Designing a nanobody against an archaeal thioredoxin

The target is thioredoxin from Methanomicrobiales, possibly one domain of a longer protein. Thioredoxins are small redox proteins that reduce disulfides through a pair of cysteines. The binding site covers the tryptophan beside those cysteines, the neighboring loops and parts of the flanking helices.

Target sequence: MKHPAKVPVVTDVEETHFVEFIRTNQYAVIDFWAEWCSPCQRIAPIMEELSMEFSDKVAFGKCNTDTNQRLAREFNIDAIPAIMLYANGQLVDRIIGAYPKDAIREKIVSKFRIR

Starting nanobody: QLQLVESGGGLVQPGGSLRLSCEASGFTFSLFSMGWYRQAPGKQRELVAFIDKGGSTTYADSVKGRFTISRDNAKNTVYLQMNSLRPEDTAIYYCAARRDLEYLVRTYWGKGTPVTVSS

This is the structural model for those sequences.
């Protein structure tokens, strides 16, 4: 039986589907970003790698703050990248700024108590 | 501390022109990139124009060729010249100041100035 190739799954999450995304996935990580944001661009490939590492346990999303301004204001996001960690529909942590992959992985493992 | 005050909005007929101004205070203006966003009724806020610290500009496709962003660092002011205005340009226009740090970007917002384009 062939193993399917692992592919990154970082879903574009917009305002209209945000609540559904965090409620239908026990664990979710959402990257708030913008096109012009250089540190956001540096962590994008890191988030793709992590989405493969946690593909069966954690749903990964990204939310463009320029096209989802109401959501960004509701969550008081005034600095990006902002990586939000949700467990059972509840915000349990956030990481503000571009951090190394290992630091982000450690937060995911610790806050979700997985692996 | 950091304040952004927009002015120059108003009522204008289609095809007309307006010039928006955003005066900044409470920070070193030359270290910030500046932008204009707009929010039409019932829609999300969207980027209109952006000008970096060095004067390089970026525009939304919907305004290219009609709008011009510029800045005057001596006056701590960013401008948006809006020509050939259309009813679709009706929105509240917001000034934004952005500080690019190595690990994050922080955005500060003005309170907005309304622009109405109608006959």
């Amino acid at each position: 039986m062939k193993h399917p190739a692992k592919v990154p799954v970082v879903t574009d999450v917009e305002e209209t589907h945000f609540v559904e995304f965090i409620r239908t996935n026990q664990y979710a990580v959402i990257d708030f970003w913008a096109e012009w944001c250089s540190p956001c661009q540096r962590i994008a490939p890191i988030m793709e790698e992590l989405s493969m590492e946690f593909s069966d346990k954690v749903a990964f999303g990204k939310c463009n703050t320029d096209t989802n301004q109401r959501l960004a204001r509701e969550f008081n996001i005034d600095a990006i990248p902002a990586i939000m960690l949700y467990a059972n529909g509840q915000l349990v942590d956030r990481i503000i700024g571009a951090y190394p992959k290992d630091a982000i992985r450690e937060k995911i493992v610790s806050k979700f108590r997985i692996r | 501390q950091l304040q952004l005050v927009e002015s120059g909005g108003g009522l204008v007929q289609p095809g007309g022109s307006l010039r928006l101004s955003c005066e900044a205070s409470g920070f070193t203006f030359s270290l910030f990139s500046m932008g204009w966003y707009r929010q039409a009724p019932g829609k999300q806020r969207e980027l209109v124009a952006f000008i970096d610290k060095g004067g390089s500009t970026t525009y939304a496709d919907s305004v290219k060729g009609r709008f011009t962003i510029s800045r005057d660092n001596a006056k701590n002011t960013v401008y948006l010249q809006m020509n050939s205005l259309r009813p679709e340009d009706t929105a509240i226009y917001y000034c934004a100041a952005r500080r690019d740090l190595e690990y994050l970007v922080r955005t500060y917002w003005g309170k907005g100035t309304p622009v109405t384009v109608s006959s």

Residues are numbered sequentially along each chain, without an antibody numbering scheme. All structures and outcomes here are computed, and none has been checked by experiment.

At the start, the binder's third complementarity-determining region (CDR3) forms backbone hydrogen bonds with target Asp78, Ile80 and Ala98, while its framework meets the target around Asp66 and Gln69. Each step mutates the parent, the best design so far, and only an improvement is carried forward. Residues belong to the binder unless marked as the target's.

1. What do p.Val105Tyr and p.Arg106Tyr do in CDR3? Val105 nestles against target Trp36, Cys37 and Pro39, and Arg106 forms a salt bridge with target Asp78. Result: Predicted affinity falls sharply, and no reliable pose emerges. Crowding at 105, loss of the charge pair, or both may be responsible.

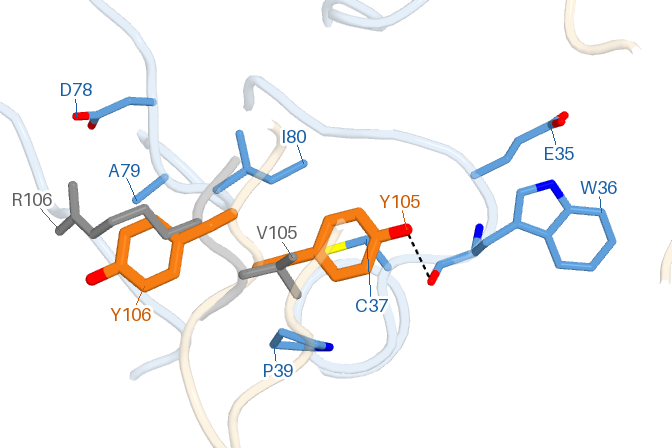
The mutations p.Val105Tyr and p.Arg106Tyr near target Trp36, Pro39 and Asp78, with old side chains gray, new ones orange and target residues blue. Only one of the repeated predictions is pictured each time, with dashes for its possible hydrogen bonds; only those that persist from model to model count as bonds in the text.

2. How do p.Arg98Tyr and p.Val105Ile fare? Both original residues lean on target Trp36. Result: Predicted affinity is essentially unchanged, so the parent stays. Tyr98 still meets the tryptophan and Ile105 repeats valine's contacts, suggesting room for a slightly larger beta-branched side chain.

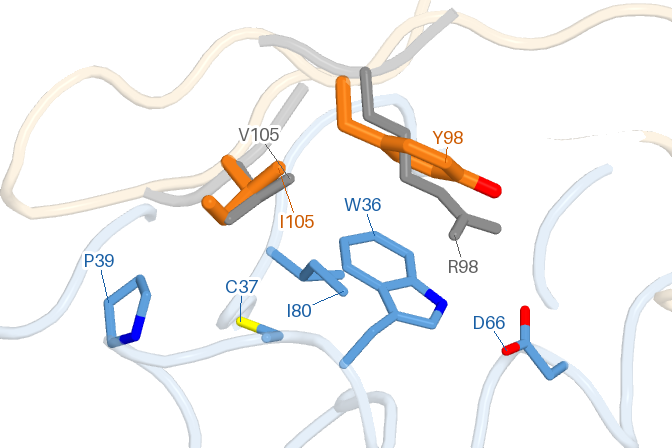
The mutations p.Arg98Tyr and p.Val105Ile beside target Trp36, Cys37 and Pro39.

3. What follows from p.Leu101Tyr and p.Leu104Pro? Leu101 grazes target Pro39, and Leu104 lies loosely over a target patch including Ala79, Ile96 and Gly97. Result: This is a poorer predicted binder, with no dependable placement. Proline restricts the backbone and may distort CDR3, though the tyrosine could also contribute.

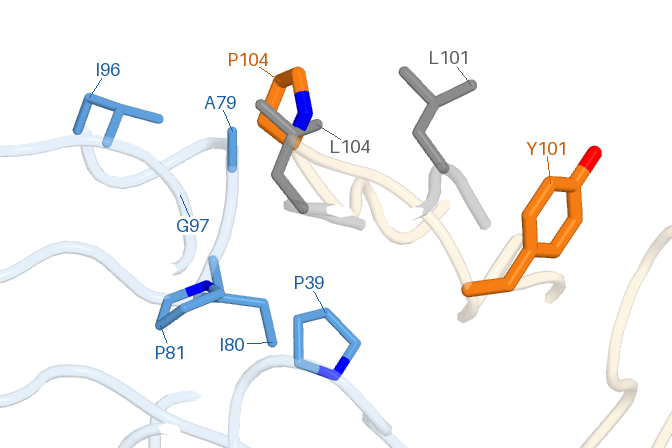
The mutations p.Leu101Tyr and p.Leu104Pro near target Pro39, Ala79 and Ile96.

4. What happens with p.Arg98Gly, p.Leu101Phe and p.Tyr103Phe? Arg98 rests on target Trp36, Leu101 skims target Pro39, and Tyr103 pairs backbones with target Ala98. Result: Predicted affinity is much lower, and the pose is uncertain. Glycine may remove support from the tryptophan and loosen the loop, but the three effects cannot be separated.

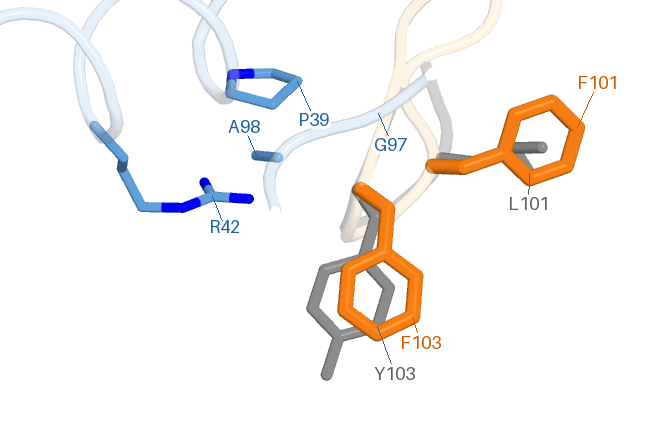
The mutations p.Leu101Phe and p.Tyr103Phe near target Pro39, Arg42 and Ala98.

5. What do p.Asp100Glu and p.Leu104Ile change? Asp100 has no lasting target contact, and Leu104 only brushes its patch. Result: Predicted affinity rises, and this design becomes the parent. Glu100 hydrogen-bonds to target Ser38 and touches target Pro39, while Ile104 settles against target Ala79 and Ile96. Longer reach at 100 and a snugger nonpolar fit at 104 could each help.

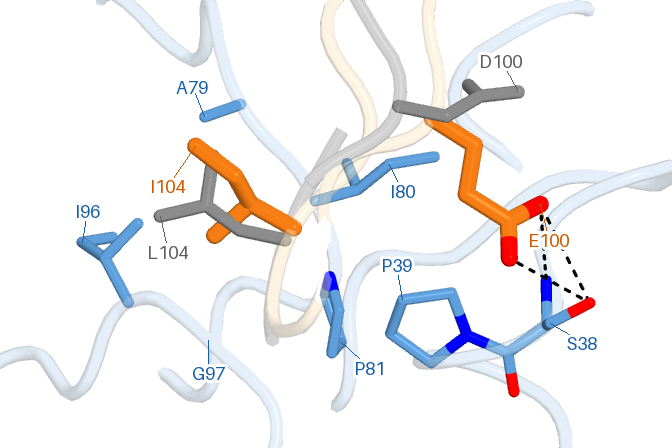
The mutations p.Asp100Glu and p.Leu104Ile with target Ser38, Pro39, Ala79 and Ile96.

6. How do p.Arg106Asn and p.Thr107Arg compare with the parent? Arg106 pairs with target Asp78 and lies against target Ala79, while Thr107 only just reaches that aspartate. Result: The pair is computed to be unfavorable. Arg107 gains a salt bridge to target Asp66 and contact with target Trp36, but Asn106 hardly engages, and framework Tyr37 loses its hold on target Asp66. The losses apparently outweigh the gains.

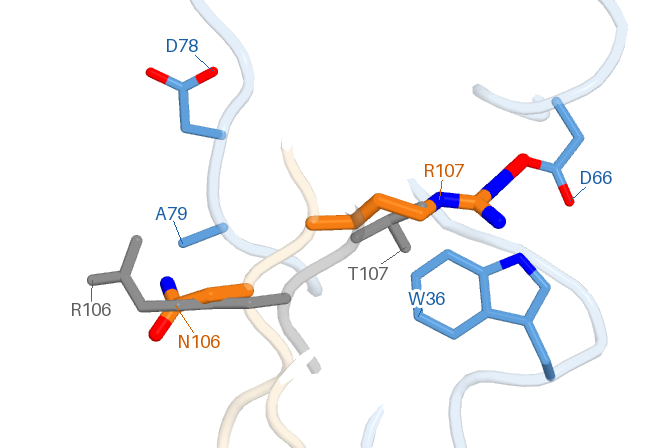
The mutations p.Arg106Asn and p.Thr107Arg among target Trp36, Asp66 and Asp78.

7. What comes of p.Thr58Val and p.Arg98Gln? In this parent, CDR2 Thr58 touches target Trp36, and Arg98 bonds to target Asp66 and the backbone of target Glu35. Result: The design is a far poorer predicted binder, without a convincing pose. Losing arginine's salt bridge with nothing in exchange may matter, as may losing threonine's hydroxyl.

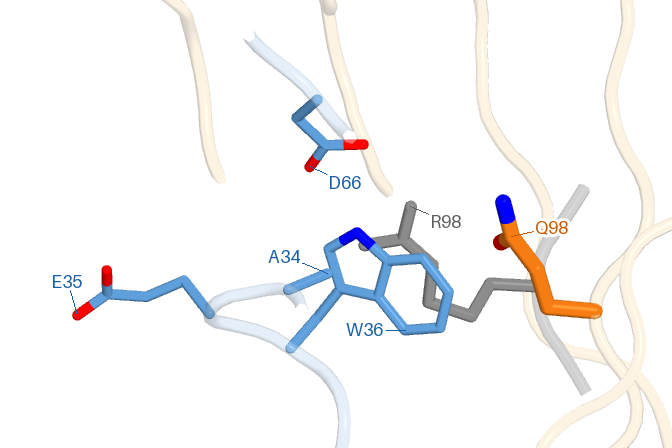
The mutation p.Arg98Gln beside target Glu35, Trp36 and Asp66.

8. What is the effect of p.Ser33Asn, p.Tyr103Phe and p.Ile104Gly? Ser33 in CDR1 makes no steady contact, Tyr103 bonds through its backbone to target Ala98, and Ile104 covers target Ala79 and Ile96. Result: Predicted affinity falls steeply, and the binder cannot be placed reliably. Removing the side chain at 104 is a plausible cause, though it is not tested alone.

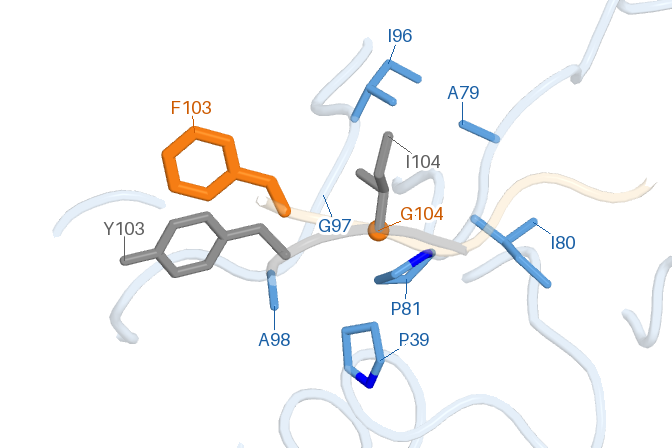
The mutations p.Tyr103Phe and p.Ile104Gly near target Ala79, Ile96 and Ala98.

9. Where do p.Arg98Phe and p.Tyr103Asp lead? Arg98 forms its salt bridge with target Asp66, while Tyr103 offers only its backbone bond to target Ala98. Result: This is a better predicted binder and the new parent. Phe98 lies against target Trp36, and Asp103 keeps the backbone bond while adding a salt bridge to target Arg42. Aromatic packing, the new charge pair, or both may repay the loss of arginine.

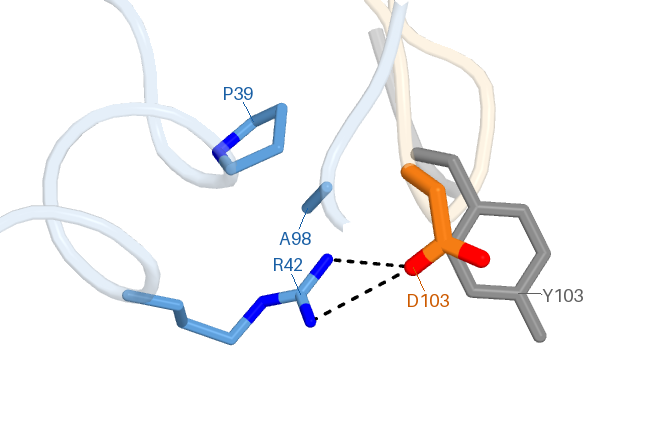
The mutation p.Tyr103Asp with target Pro39, Arg42 and Ala98.

10. What if p.Phe98Arg, p.Glu100Asp and p.Ile104Leu restore three starting residues? Phe98 contacts target Trp36, Glu100 target Pro39, and Ile104 target Ala79, Ile96 and Gly97. Result: Predicted affinity is lower. Arg98 still reaches the tryptophan, but Asp100 loses contact and Leu104 sits loosely. Leucine and isoleucine are the same size, so shape may be what counts at 104.

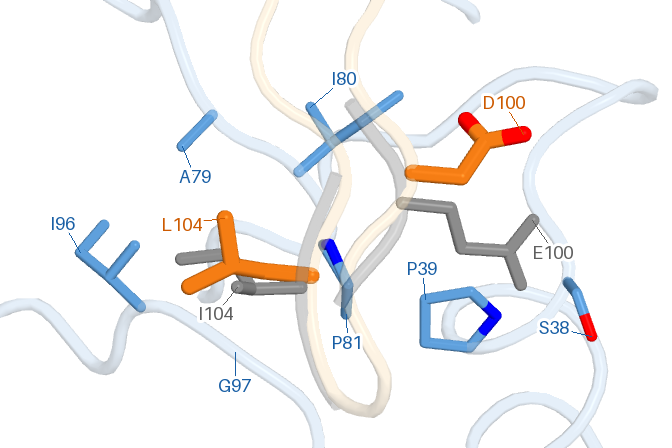
The mutations p.Glu100Asp and p.Ile104Leu near target Pro39, Ala79 and Ile96.

11. How does the design respond to p.Ile104Ala and p.Val105Leu? Ile104 covers the patch around target Ile96, and Val105 fits against target Trp36, Cys37 and Pro39. Result: The change is computed to be strongly unfavorable, leaving no trustworthy pose. Alanine may be too small for its patch, and leucine, which branches farther out than valine, may fit badly.

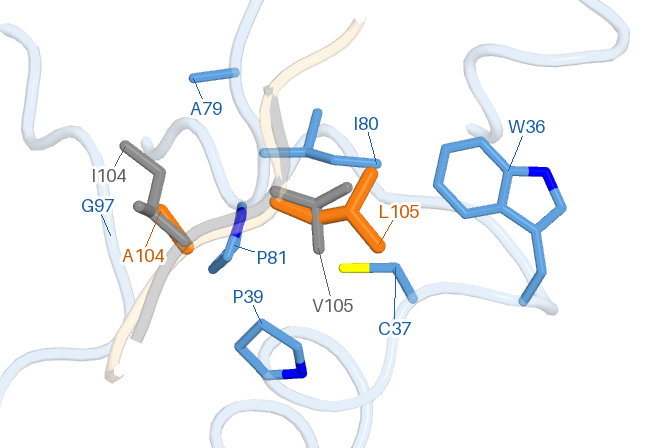
The mutations p.Ile104Ala and p.Val105Leu beside target Trp36, Pro39 and Ala79.

12. What do p.Asp103Phe and p.Ile104Gly bring? Asp103 pairs with target Arg42, and Ile104 rests on target Ala79, Ile96 and Gly97. Result: Predicted affinity is far lower, with no well-defined complex. As in step 8, glycine probably costs packing and loop rigidity, and here a salt bridge goes too.

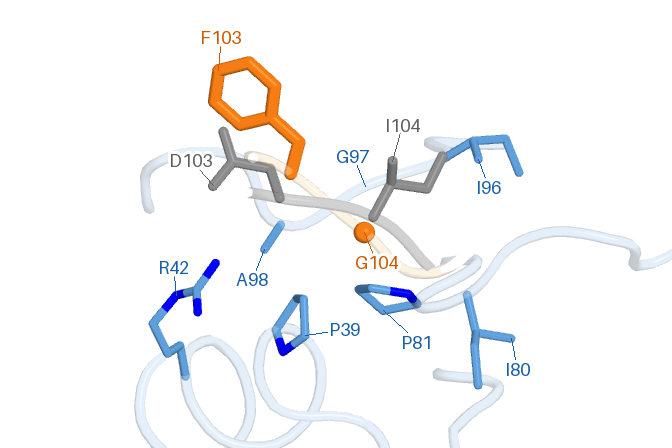
The mutations p.Asp103Phe and p.Ile104Gly near target Arg42, Ile96 and Ala98.

13. What about p.Arg106Ile with p.Thr107Ser? In this parent, Arg106 lies against target Ala79, and Thr107 pairs backbones with target Asp78. Result: A much poorer predicted binder emerges, its position unresolved. Removing positive charge near the aspartate may hurt, and serine may hold an extended backbone less well than threonine.

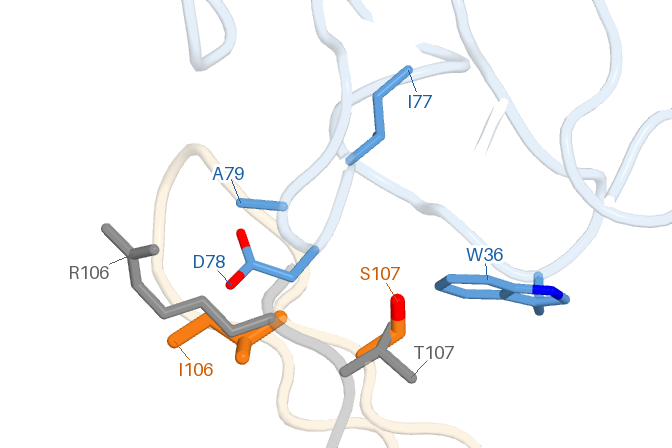
The mutations p.Arg106Ile and p.Thr107Ser with target Trp36, Asp78 and Ala79.

14. How do p.Phe98His, p.Glu100Asp and p.Asp103Phe fare together? Phe98 meets target Trp36, Glu100 touches target Pro39, and Asp103 bridges to target Arg42. Result: Predicted affinity is higher, making this the parent. His98 keeps a ring against the tryptophan, Asp100 makes only glancing contact, and Phe103 loses the salt bridge but retains the backbone bond to target Ala98. These contacts do not explain the gain.

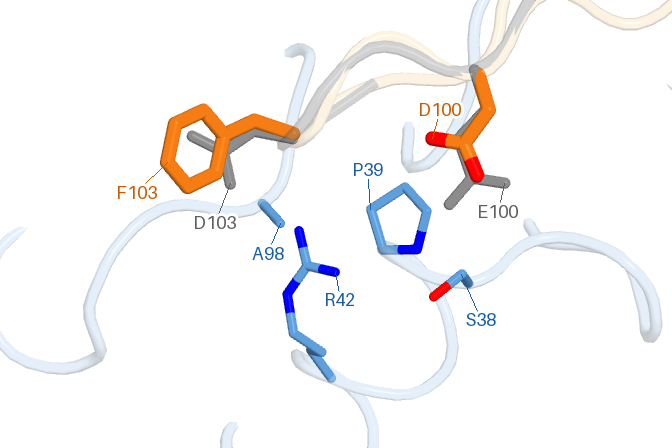
The mutations p.Glu100Asp and p.Asp103Phe near target Ser38, Pro39, Arg42 and Ala98.

15. What follows from p.His98Ile and p.Asp100Met? His98 rests on target Trp36, and Asp100 grazes target Ser38 and Pro39. Result: Predicted affinity falls a long way. Both new residues touch the tryptophan, so contact alone is no guide. The ring at 98 or the acid at 100 may supply something these nonpolar chains lack.

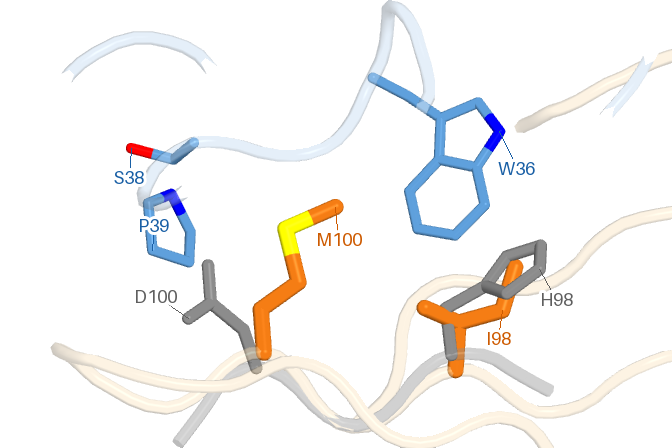
The mutations p.His98Ile and p.Asp100Met around target Trp36, Ser38 and Pro39.

16. What happens with p.Ile104Ala and p.Arg106Leu? Ile104 covers target Ala79, Ile96 and Gly97, and Arg106 forms a salt bridge with target Asp78. Result: The pair is computed to be unfavorable. Ala104 scarcely reaches the surface, and Leu106 touches target Ala79 but offers no charge. Either loss could account for the decline.

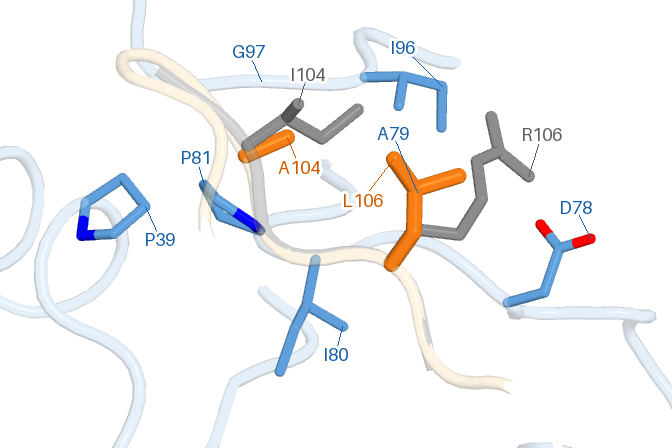
The mutations p.Ile104Ala and p.Arg106Leu beside target Asp78, Ala79 and Ile96.

17. What do p.Asp100Tyr and p.Thr107Met change? Asp100 skims target Ser38 and Pro39, and Thr107 shares a backbone bond with target Asp78. Result: This is a poorer predicted binder. Tyr100 hydrogen-bonds to the backbone of target Trp36, and Met107 spreads across that residue and target Ile77 to Ile80. The added contacts leave the decline unexplained, though losing the acid may contribute.

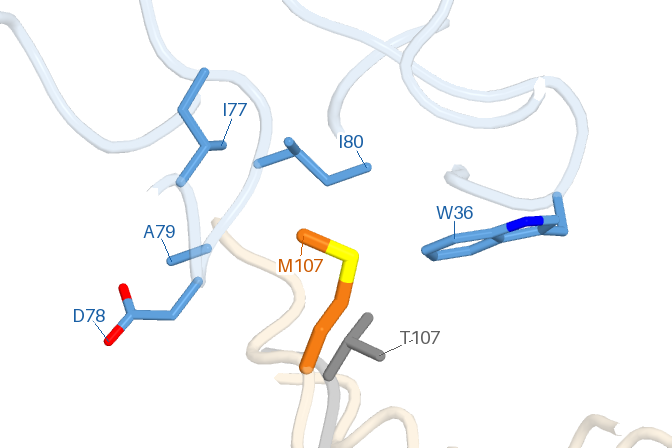
The mutation p.Thr107Met with target Trp36 and Ile77 to Ile80.

18. What is the effect of p.Asp100Trp and p.Glu102Gln? Asp100 lightly touches target Ser38 and Pro39, and the backbone of Glu102 hydrogen-bonds to target Arg42. Result: Predicted affinity is much lower. Trp100 leans on target Ser38, and Gln102 keeps the backbone bond. Added bulk, or the removal of two negative charges near that arginine, may be the cost.

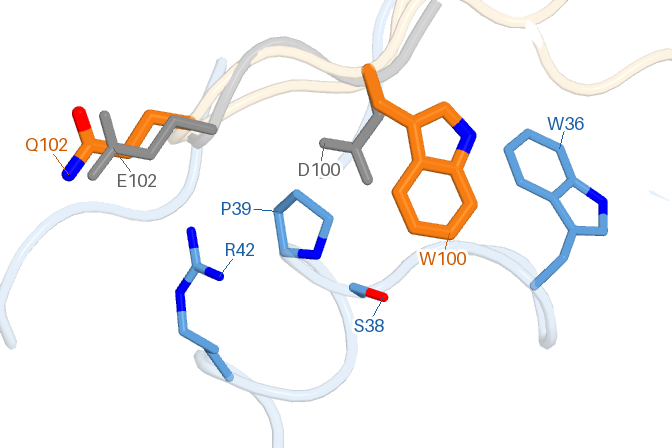
The mutations p.Asp100Trp and p.Glu102Gln near target Ser38, Pro39 and Arg42.

The best design overall comes from step 14: QLQLVESGGGLVQPGGSLRLSCEASGFTFSLFSMGWYRQAPGKQRELVAFIDKGGSTTYADSVKGRFTISRDNAKNTVYLQMNSLRPEDTAIYYCAAHRDLEFIVRTYWGKGTPVTVSS

It differs from the start by p.Arg98His, p.Tyr103Phe and p.Leu104Ile, position 100 having returned to aspartate. It is a far better predicted binder than the starting nanobody, although confidence in its modelled interface is only moderate.

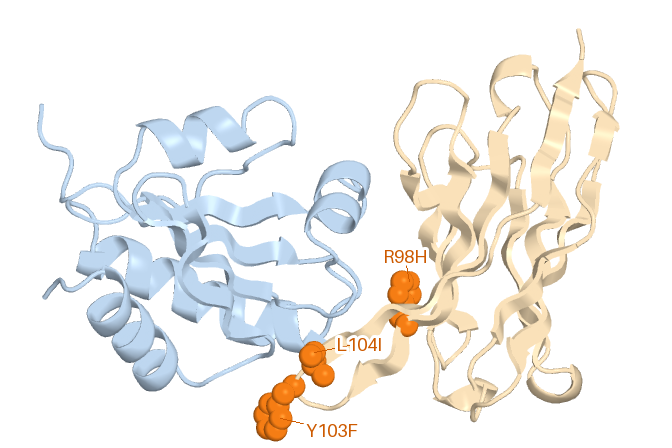
The final complex, with the target pale blue, the binder pale orange and side chains that differ from the start as orange spheres.

What does this target want from a binder? Every step combines mutations, so preferences at single positions remain inferences. The predictions favor a CDR3 whose backbone at 103, 105 and 107 pairs with target Ala98, Ile80 and Asp78, respectively. Along that stretch they favor isoleucine at 104 against target Ala79, Ile96 and Gly97, valine or perhaps isoleucine at 105 beside target Trp36, arginine at 106 near target Asp78, and threonine at 107.

They also favor a ring at 98 against target Trp36, such as histidine or phenylalanine, and an acidic residue at 100. Position 103 appears tolerant, since both aspartate and phenylalanine occur in improved designs. Framework Tyr37, Gln44, Arg45 and Trp109 support the interface along target Asp66 to Arg70, but alternatives there are untested.

The predictions disfavor designs with glycine, alanine or proline at 104, leucine or tyrosine at 105, an uncharged residue at 106, or a large uncharged one at 100. Long side chains at 107 add contacts, yet the designs carrying them have lower predicted affinity.